Side-chain swaps in a nanobody designed against a WYL domain-containing protein

The target was a WYL domain-containing protein from Paenibacillus, with the sequence: MQFEMYQHHHVSRYLDRILMSILNESPCRIHYSKNSQDTSYEVQFFKISARFGQWYATGIELSTNKYRVFRCDRITSVVEEDAQSRSHKLHHL

The starting nanobody, numbered sequentially along its chain like the target, was: QVQLVESGGGLVQSGDSLRLSCTASGRIVKLDIMGWYRQAPGKRRELVADITYGGTINYADSVKGRFTISRDNTKDTVYLQMNSLKPEDTAVYYCNAVNLEEDLLYWGKGTQVTVSS

Here is the predicted structure of the unmutated complex.
């Protein structure tokens, strides 16, 4: 019982948008809520994973060129950017 | 900054074993998840296995029963024991580590594993 409710609760409303950004190879601007702080990131996502009871989205933060992993349930907005208007530096992993 | 250094790759025959290790060095941070990914030519990088700081383990279905992951938290080291190797296991194996407090993910440079028939 709890597993099915947990699964429904864990599906972020932004998962399909993040998946589309991976498929389109287009970056996203996200807002991420953690420790009562809202932080904006510009991210080129390349993976979504479910592990240890959580959904995670993994990508490259474009301003720092660092790899970051985000808990999907903490993402509060996703705005996909046109790949033509923002060049990304990495194409393969 | 955190650096991951892999070792233990090589060329082996089908049915052989290899043991990979990966040690984190540099800035002292908690590595909440450490693990191994692999990438064969023309394929996407895929998870092989990972292990949490507390010892919870996840394996890809293709390696269950053949590979064993473990870690030594005192050395910030993760190991992959690879038994019954197959040509399909041929890939570059990458060490991976995650710091969940900073939401940062680290990769090693990779080590080649080649399994001949």
């Amino acid at each position: 019982m709890q597993f099915e409710m947990y699964q429904h609760h864990h599906v972020s409303r932004y998962l399909d948008r993040i998946l589309m950004s991976i498929l389109n190879e287009s970056p996203c601007r996200i807002h991420y809520s953690k420790n009562s702080q809202d932080t904006s990131y510009e991210v080129q996502f390349f993976k979504i994973s479910a592990r240890f009871g959580q959904w995670y989205a993994t990508g490259i933060e474009l301003s720092t060129n660092k790899y970051r992993v985000f808990r999907c349930d903490r993402i509060t907005s996703v705005v996909e950017e046109d790949a033509q208007s923002r060049s990304h530096k990495l194409h393969h992993l | 900054q955190v650096q991951l250094v892999e070792s233990g790759g090589g060329l082996v025959q089908s049915g052989d074993s290899l043991r990979l290790s990966c040690t984190a060095s540099g800035r002292i941070v908690k590595l909440d998840i450490m693990g191994w990914y692999r990438q064969a030519p023309g394929k996407r990088r895929e998870l092989v296995a990972d292990i949490t700081y507390g010892g919870t383990i996840n394996y890809a279905d293709s390696v269950k029963g053949r590979f064993t992951i473990s870690r030594d938290n005192t050395k910030d080291t993760v190991y992959l024991q690879m038994n019954s190797l197959k040509p399909e296991d041929t890939a570059v194996y990458y060490c991976n580590a995650v710091n969940l407090e900073e939401d940062l993910l680290y990769w090693g440079k990779g080590t080649q594993v080649t399994v001949s028939s």

All structures and effects described here are model predictions, unverified by experiment.

The first mutant changed Leu104 to Ile in CDR3 of the starting nanobody, which was the initial parent and had no reliable binding pose in which to assign contacts. The swap was predicted to be neutral. The pose remained uncertain, and the parent was kept.

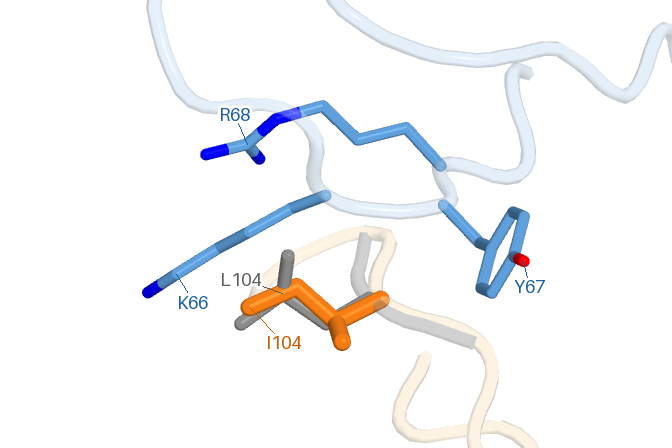
Leu104 to Ile near target Lys66, Tyr67 and Arg68, with the old side chain in gray, the new in orange and target residues in blue. Here and below, any dashes link polar atoms that lie close in one sampled model; only those that persist from model to model count as bonds in the text.

In CDR2, Thr52, which had no defined partner, was changed to Leu. The modelled interface neither improved nor deteriorated. Leu52 lay against target Phe52, a reasonable hydrophobic pairing, but was not retained.

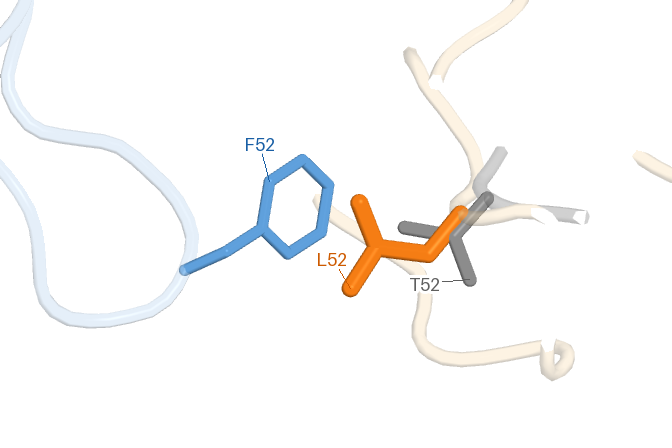
Thr52 to Leu in the nanobody, beside target Phe52.

Thr56 to Ala shortened another CDR2 residue whose contacts were unresolved. No appreciable gain or loss was predicted. Ala56 also rested on target Phe52, apparently to little advantage, and the parent stood.

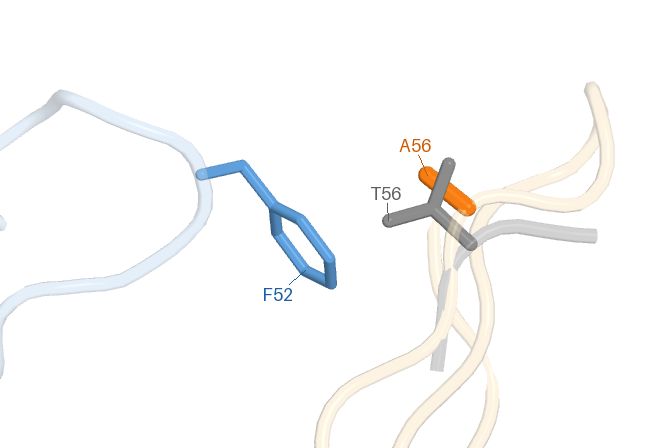
Thr56 to Ala, shown with target Phe52.

Glu102 to Asp shortened an acidic CDR3 side chain, likewise without assigned contacts. This was computed to be neutral and was not kept. Residue 102 formed a backbone hydrogen bond to target Arg68, a kind of contact that does not require a particular side chain.

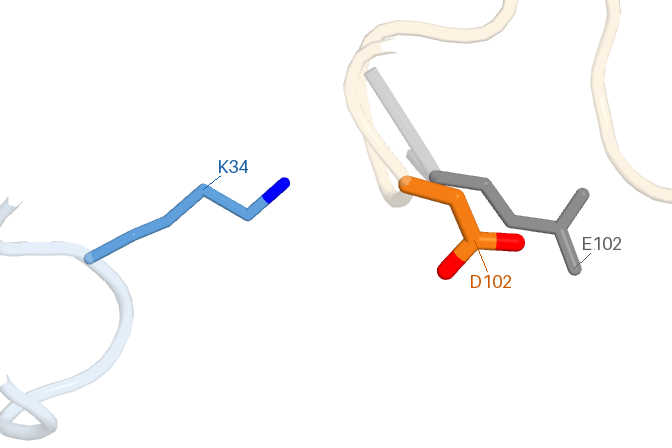
Glu102 to Asp, shown with target Lys34.

Glu102 to Lys and Asp103 to Leu were introduced together, at CDR3 positions with no established partners. The pair was predicted to be deleterious, and no reliable pose emerged. Making the loop more positive may have suited a target surface rich in Lys and Arg poorly, although the swaps could not be judged separately.

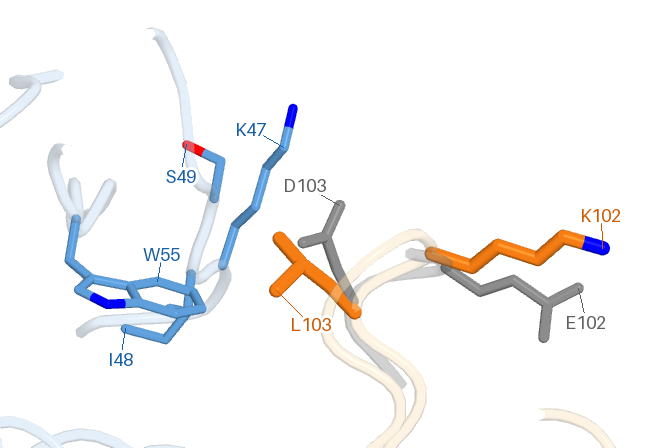
Glu102 to Lys and Asp103 to Leu, with target Lys47, Ile48, Ser49 and Trp55, the old binder overlaid on the new pose.

Another mutant combined Asp50 to Asn in CDR2 with Leu105 to Glu in CDR3, again without known contacts for the old residues. The result was a predicted loss. The binder still had no dependable placement, so contacts could not show whether the lost charge or the replaced hydrophobic group was responsible.

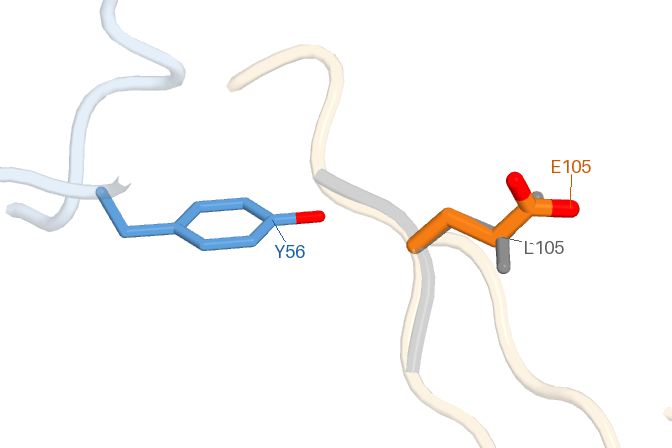
Leu105 to Glu near target Tyr56, the old binder overlaid on the new pose.

Asp103, still without a defined partner, was changed to Tyr on its own. This was computed to be unfavorable, and the pose stayed unresolved. Both unfavorable mutants involving position 103 had removed its carboxylate, suggesting that negative charge was useful there.

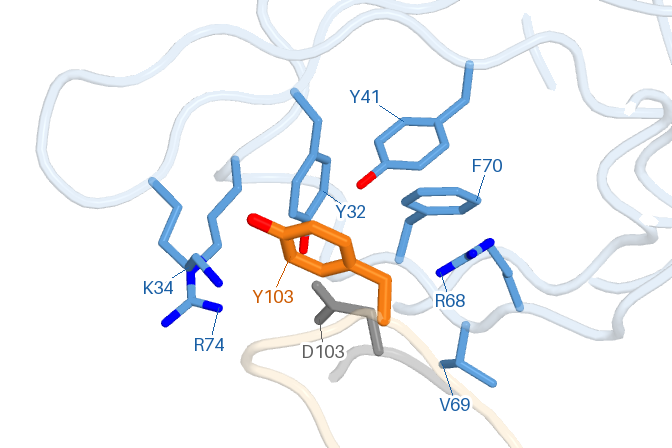
Asp103 to Tyr among target Tyr32, Lys34, Val69 and Arg74.

Asn99 to Ser placed a smaller polar residue near the start of CDR3, where no contact had been assigned. The modelled interface improved, and this mutant became the parent. The binder now had a defined pose, yet Ser99 made no persistent contact with the target. The effect may have been indirect, through the shape of the loop.

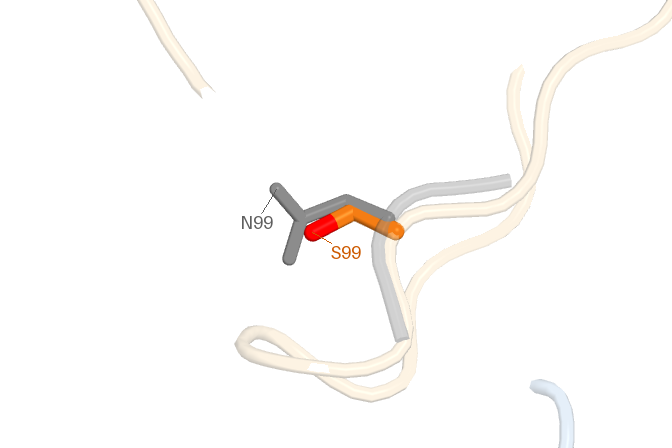
Asn99 to Ser, with no target residue close enough to be drawn.

Leu104 to Ile was then tested in the Ser99 parent, where the leucine packed against target Lys66 and Arg68. This time the swap was predicted to be deleterious. The defined pose was lost. Ile branches closer to the backbone and may have fitted those long side chains less well, a cost that the starting design, lacking a settled pose, might not have revealed.

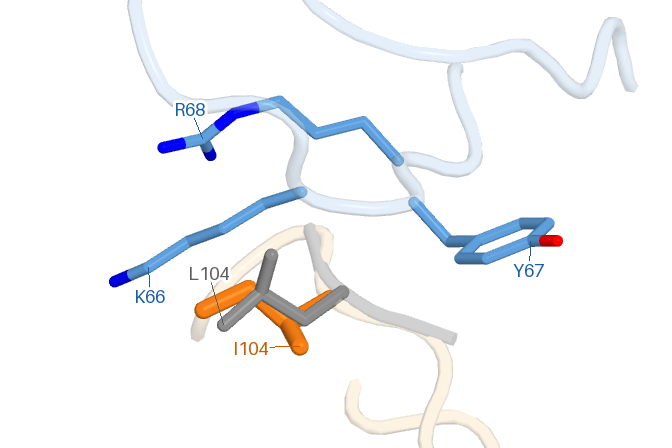
Leu104 to Ile in the Ser99 background, with target Lys66, Tyr67 and Arg68.

Glu101 to Asp and Asp103 to Glu exchanged the lengths of two CDR3 acids. Glu101 had made a backbone hydrogen bond to target Lys34, while Asp103 had packed and formed a salt bridge with that lysine and shared a main-chain hydrogen bond with target Val69. A large gain was predicted, and both swaps were carried forward. These contacts persisted, and Glu103 additionally packed on target Tyr32 and formed a salt bridge with target Arg74. Nanobody Leu100 gave up a backbone bond to Lys34 for packing on target Phe52 and Val69, while nanobody Thr56 left Phe52. The extra methylene at 103 plausibly let its carboxylate reach both basic residues, but neither swap was tested alone.

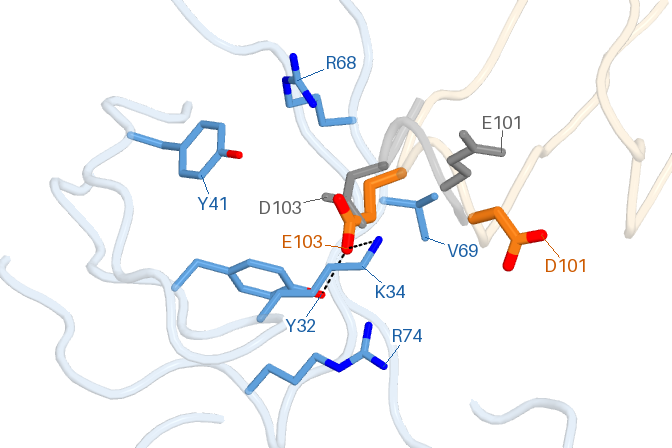
Glu101 to Asp and Asp103 to Glu, with target Tyr32, Lys34, Val69 and Arg74.

Nanobody Thr52, now packed against target Phe52, was changed to Asn. The modelled interface deteriorated. Asn52 still touched the ring, but the pose shifted. Nanobody Asp50 and Thr56 met Phe52 and Glu103 met target Phe70, while Leu100 left Phe52 and Val69 and the salt bridge to Arg74 broke. A polar amide was probably a poorer partner for the aromatic ring than the methyl-bearing threonine.

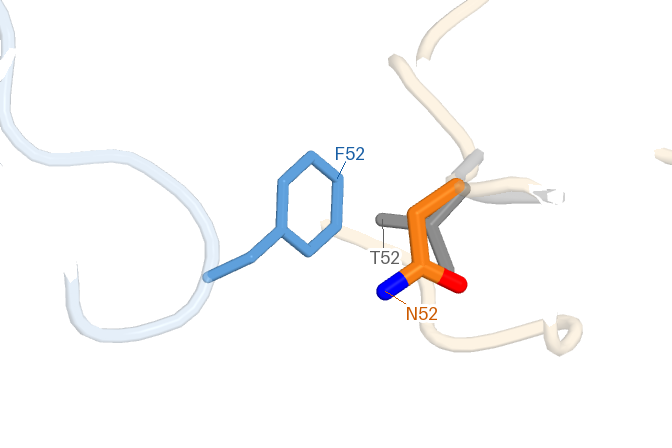
Nanobody Thr52 to Asn beside target Phe52, the old binder overlaid on the new pose.

Asn58 to Lys altered a CDR2 residue that only grazed target Arg51. The swap was computed to be strongly unfavorable. Lys58 packed on target Phe52, as did nanobody Asp50 and Thr56, but nanobody Ile33 lost Arg51, Leu100 lost Phe52, and Tyr37 lost its hydrogen bond to target Lys47. Repulsion between the new lysine and Arg51 may have disturbed this side of the interface.

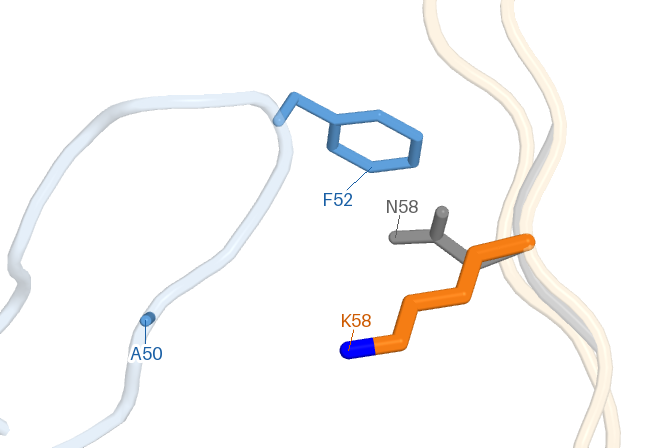
Asn58 to Lys near target Ala50 and Phe52, the old binder overlaid on the new pose.

Leu105, which packed against target Tyr67 and shared a main-chain hydrogen bond with it, was changed to Met. This was predicted to be beneficial, and the mutant became the parent. Met105 preserved both interactions and also reached target Thr58, although nanobody Leu100 lost contact with target Val69. The flexible, unbranched side chain probably extended along the target's strands more easily than Leu.

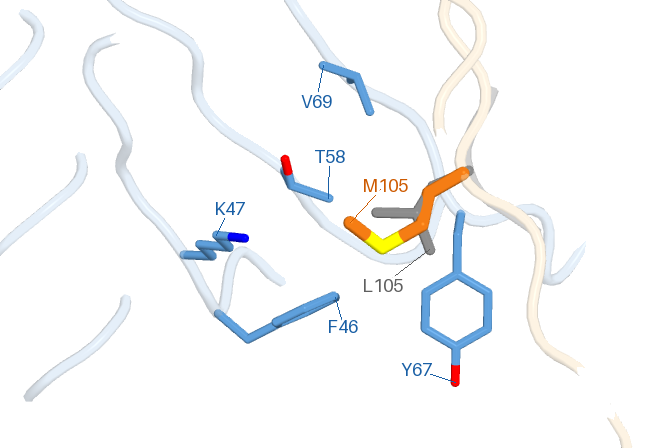
Leu105 to Met, with target Phe46, Lys47, Thr58, Tyr67 and Val69.

Asp32 to Val in CDR1 was combined with Met105 to Ile. Asp32 had rested on target Phe52, and Met105 on target Thr58 and Tyr67. The outcome was a predicted loss. Val32 stayed on Phe52, whereas Ile105 kept Tyr67 but traded Thr58 for target Val69. Nanobody Leu100 regained Val69 and Glu102 made a backbone bond to target Arg68, but the hydrogen bonds from nanobody Tyr37 to target Lys47 and from Glu103 to target Tyr32 disappeared. The shorter reach of Ile may have contributed, though the effects of the two swaps were not separated.

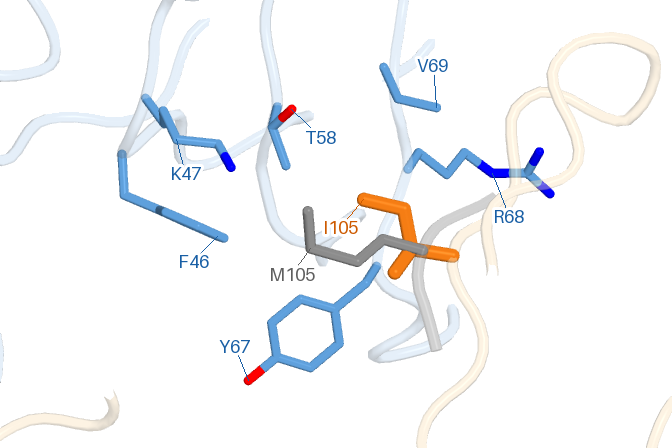
Met105 to Ile, with target Lys47, Thr58, Tyr67 and Val69.

Met105 to Trp put a large aromatic group in place of the chain lying on target Thr58 and Tyr67. The modelled interface deteriorated sharply. Trp105 retained those contacts and added target Lys47, and Leu100 returned to Val69, but Glu103 lost its hydrogen bond to target Tyr32. Despite touching more of the target, the rigid indole was probably too bulky to fit without disturbing the loop.

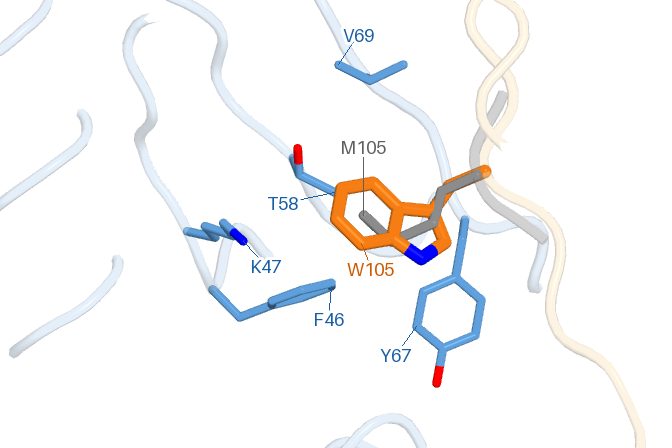
Met105 to Trp, with target Lys47, Thr58, Tyr67 and Val69.

Met105 to Val replaced the same partner of target Thr58 and Tyr67 with a short, branched residue. This was computed to be unfavorable. Like Ile, Val kept the main-chain bond and packed on Tyr67 and Val69 without reaching Thr58. Leu100 again touched Val69, and the bond between Glu103 and target Tyr32 was again lost. This single swap supported the idea that position 105 needed length as well as hydrophobicity.

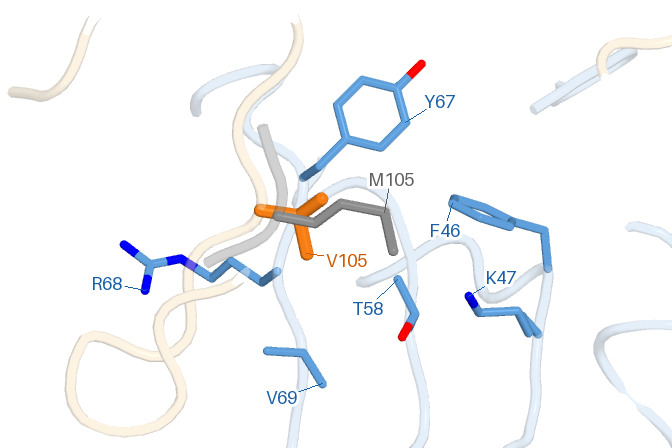
Met105 to Val, with target Thr58, Tyr67, Arg68 and Val69.

Ile33 to Asn in CDR1 was paired with Thr52 to Leu in CDR2. Ile33 had packed on target Arg51 and Phe52, and nanobody Thr52 on that phenylalanine. A large loss was predicted. Asn33 only brushed Arg51 and no longer met Phe52, while Leu52 packed on both. Loss of the hydrophobic Ile33 was a plausible cause, but Leu52 could not be cleared, since its earlier neutral result came from a parent with no settled pose.

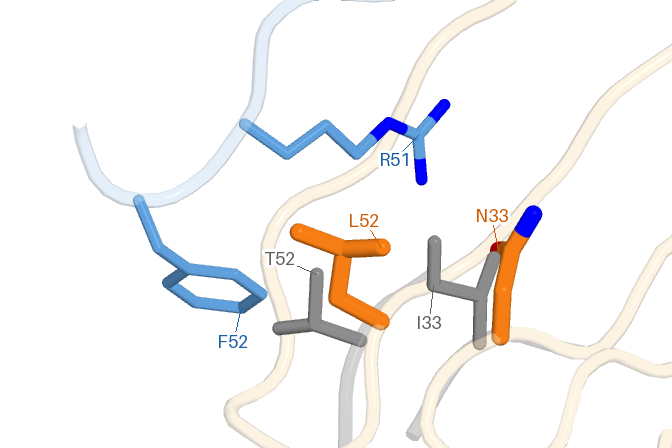
Nanobody Ile33 to Asn and Thr52 to Leu, with target Arg51 and Phe52.

The best design overall carried Asn99 to Ser, Glu101 to Asp, Asp103 to Glu and Leu105 to Met, all in CDR3. It had a confidently modelled interface and represented a large predicted gain over the start. Its sequence was: QVQLVESGGGLVQSGDSLRLSCTASGRIVKLDIMGWYRQAPGKRRELVADITYGGTINYADSVKGRFTISRDNTKDTVYLQMNSLKPEDTAVYYCNAVSLDEELMYWGKGTQVTVSS

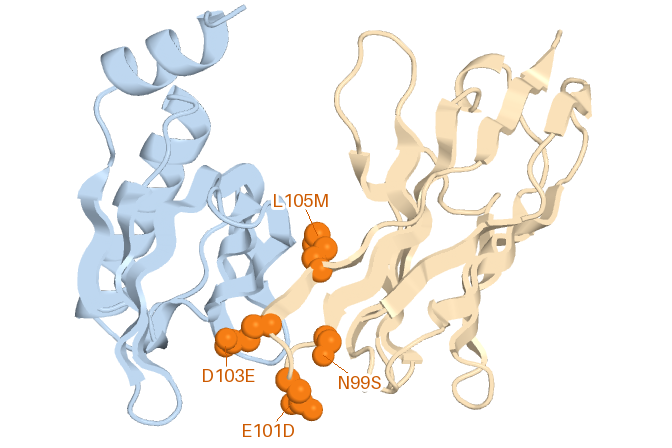
The final complex, with the target in pale blue, the binder in pale orange and the side chains that differ from the start as orange spheres.

Against this target, the predictions favored a CDR3 that paired its main chain with the strand bearing target Tyr67 and Val69. They favored an acid at binder position 103, with Glu reaching target Tyr32, Lys34 and Arg74, accompanied by Asp101 and a small Ser99. Leu was preferred at 104, against target Lys66 and Arg68, and a long, flexible hydrophobic residue at 105, against target Thr58 and Tyr67, with framework Trp107 also on Tyr67. Target Phe52 was covered by binder Asp32, Ile33, Thr52 and Leu100, the last also touching target Tyr56. Binder Asp50 paired with target Arg51, and framework Tyr37 hydrogen-bonded to target Lys47. The predictions disfavored removing the charge at 103, Ile at 104, short branched or bulky residues at 105, Lys at 58 near target Arg51, and Asn at 52 or, less certainly, at 33.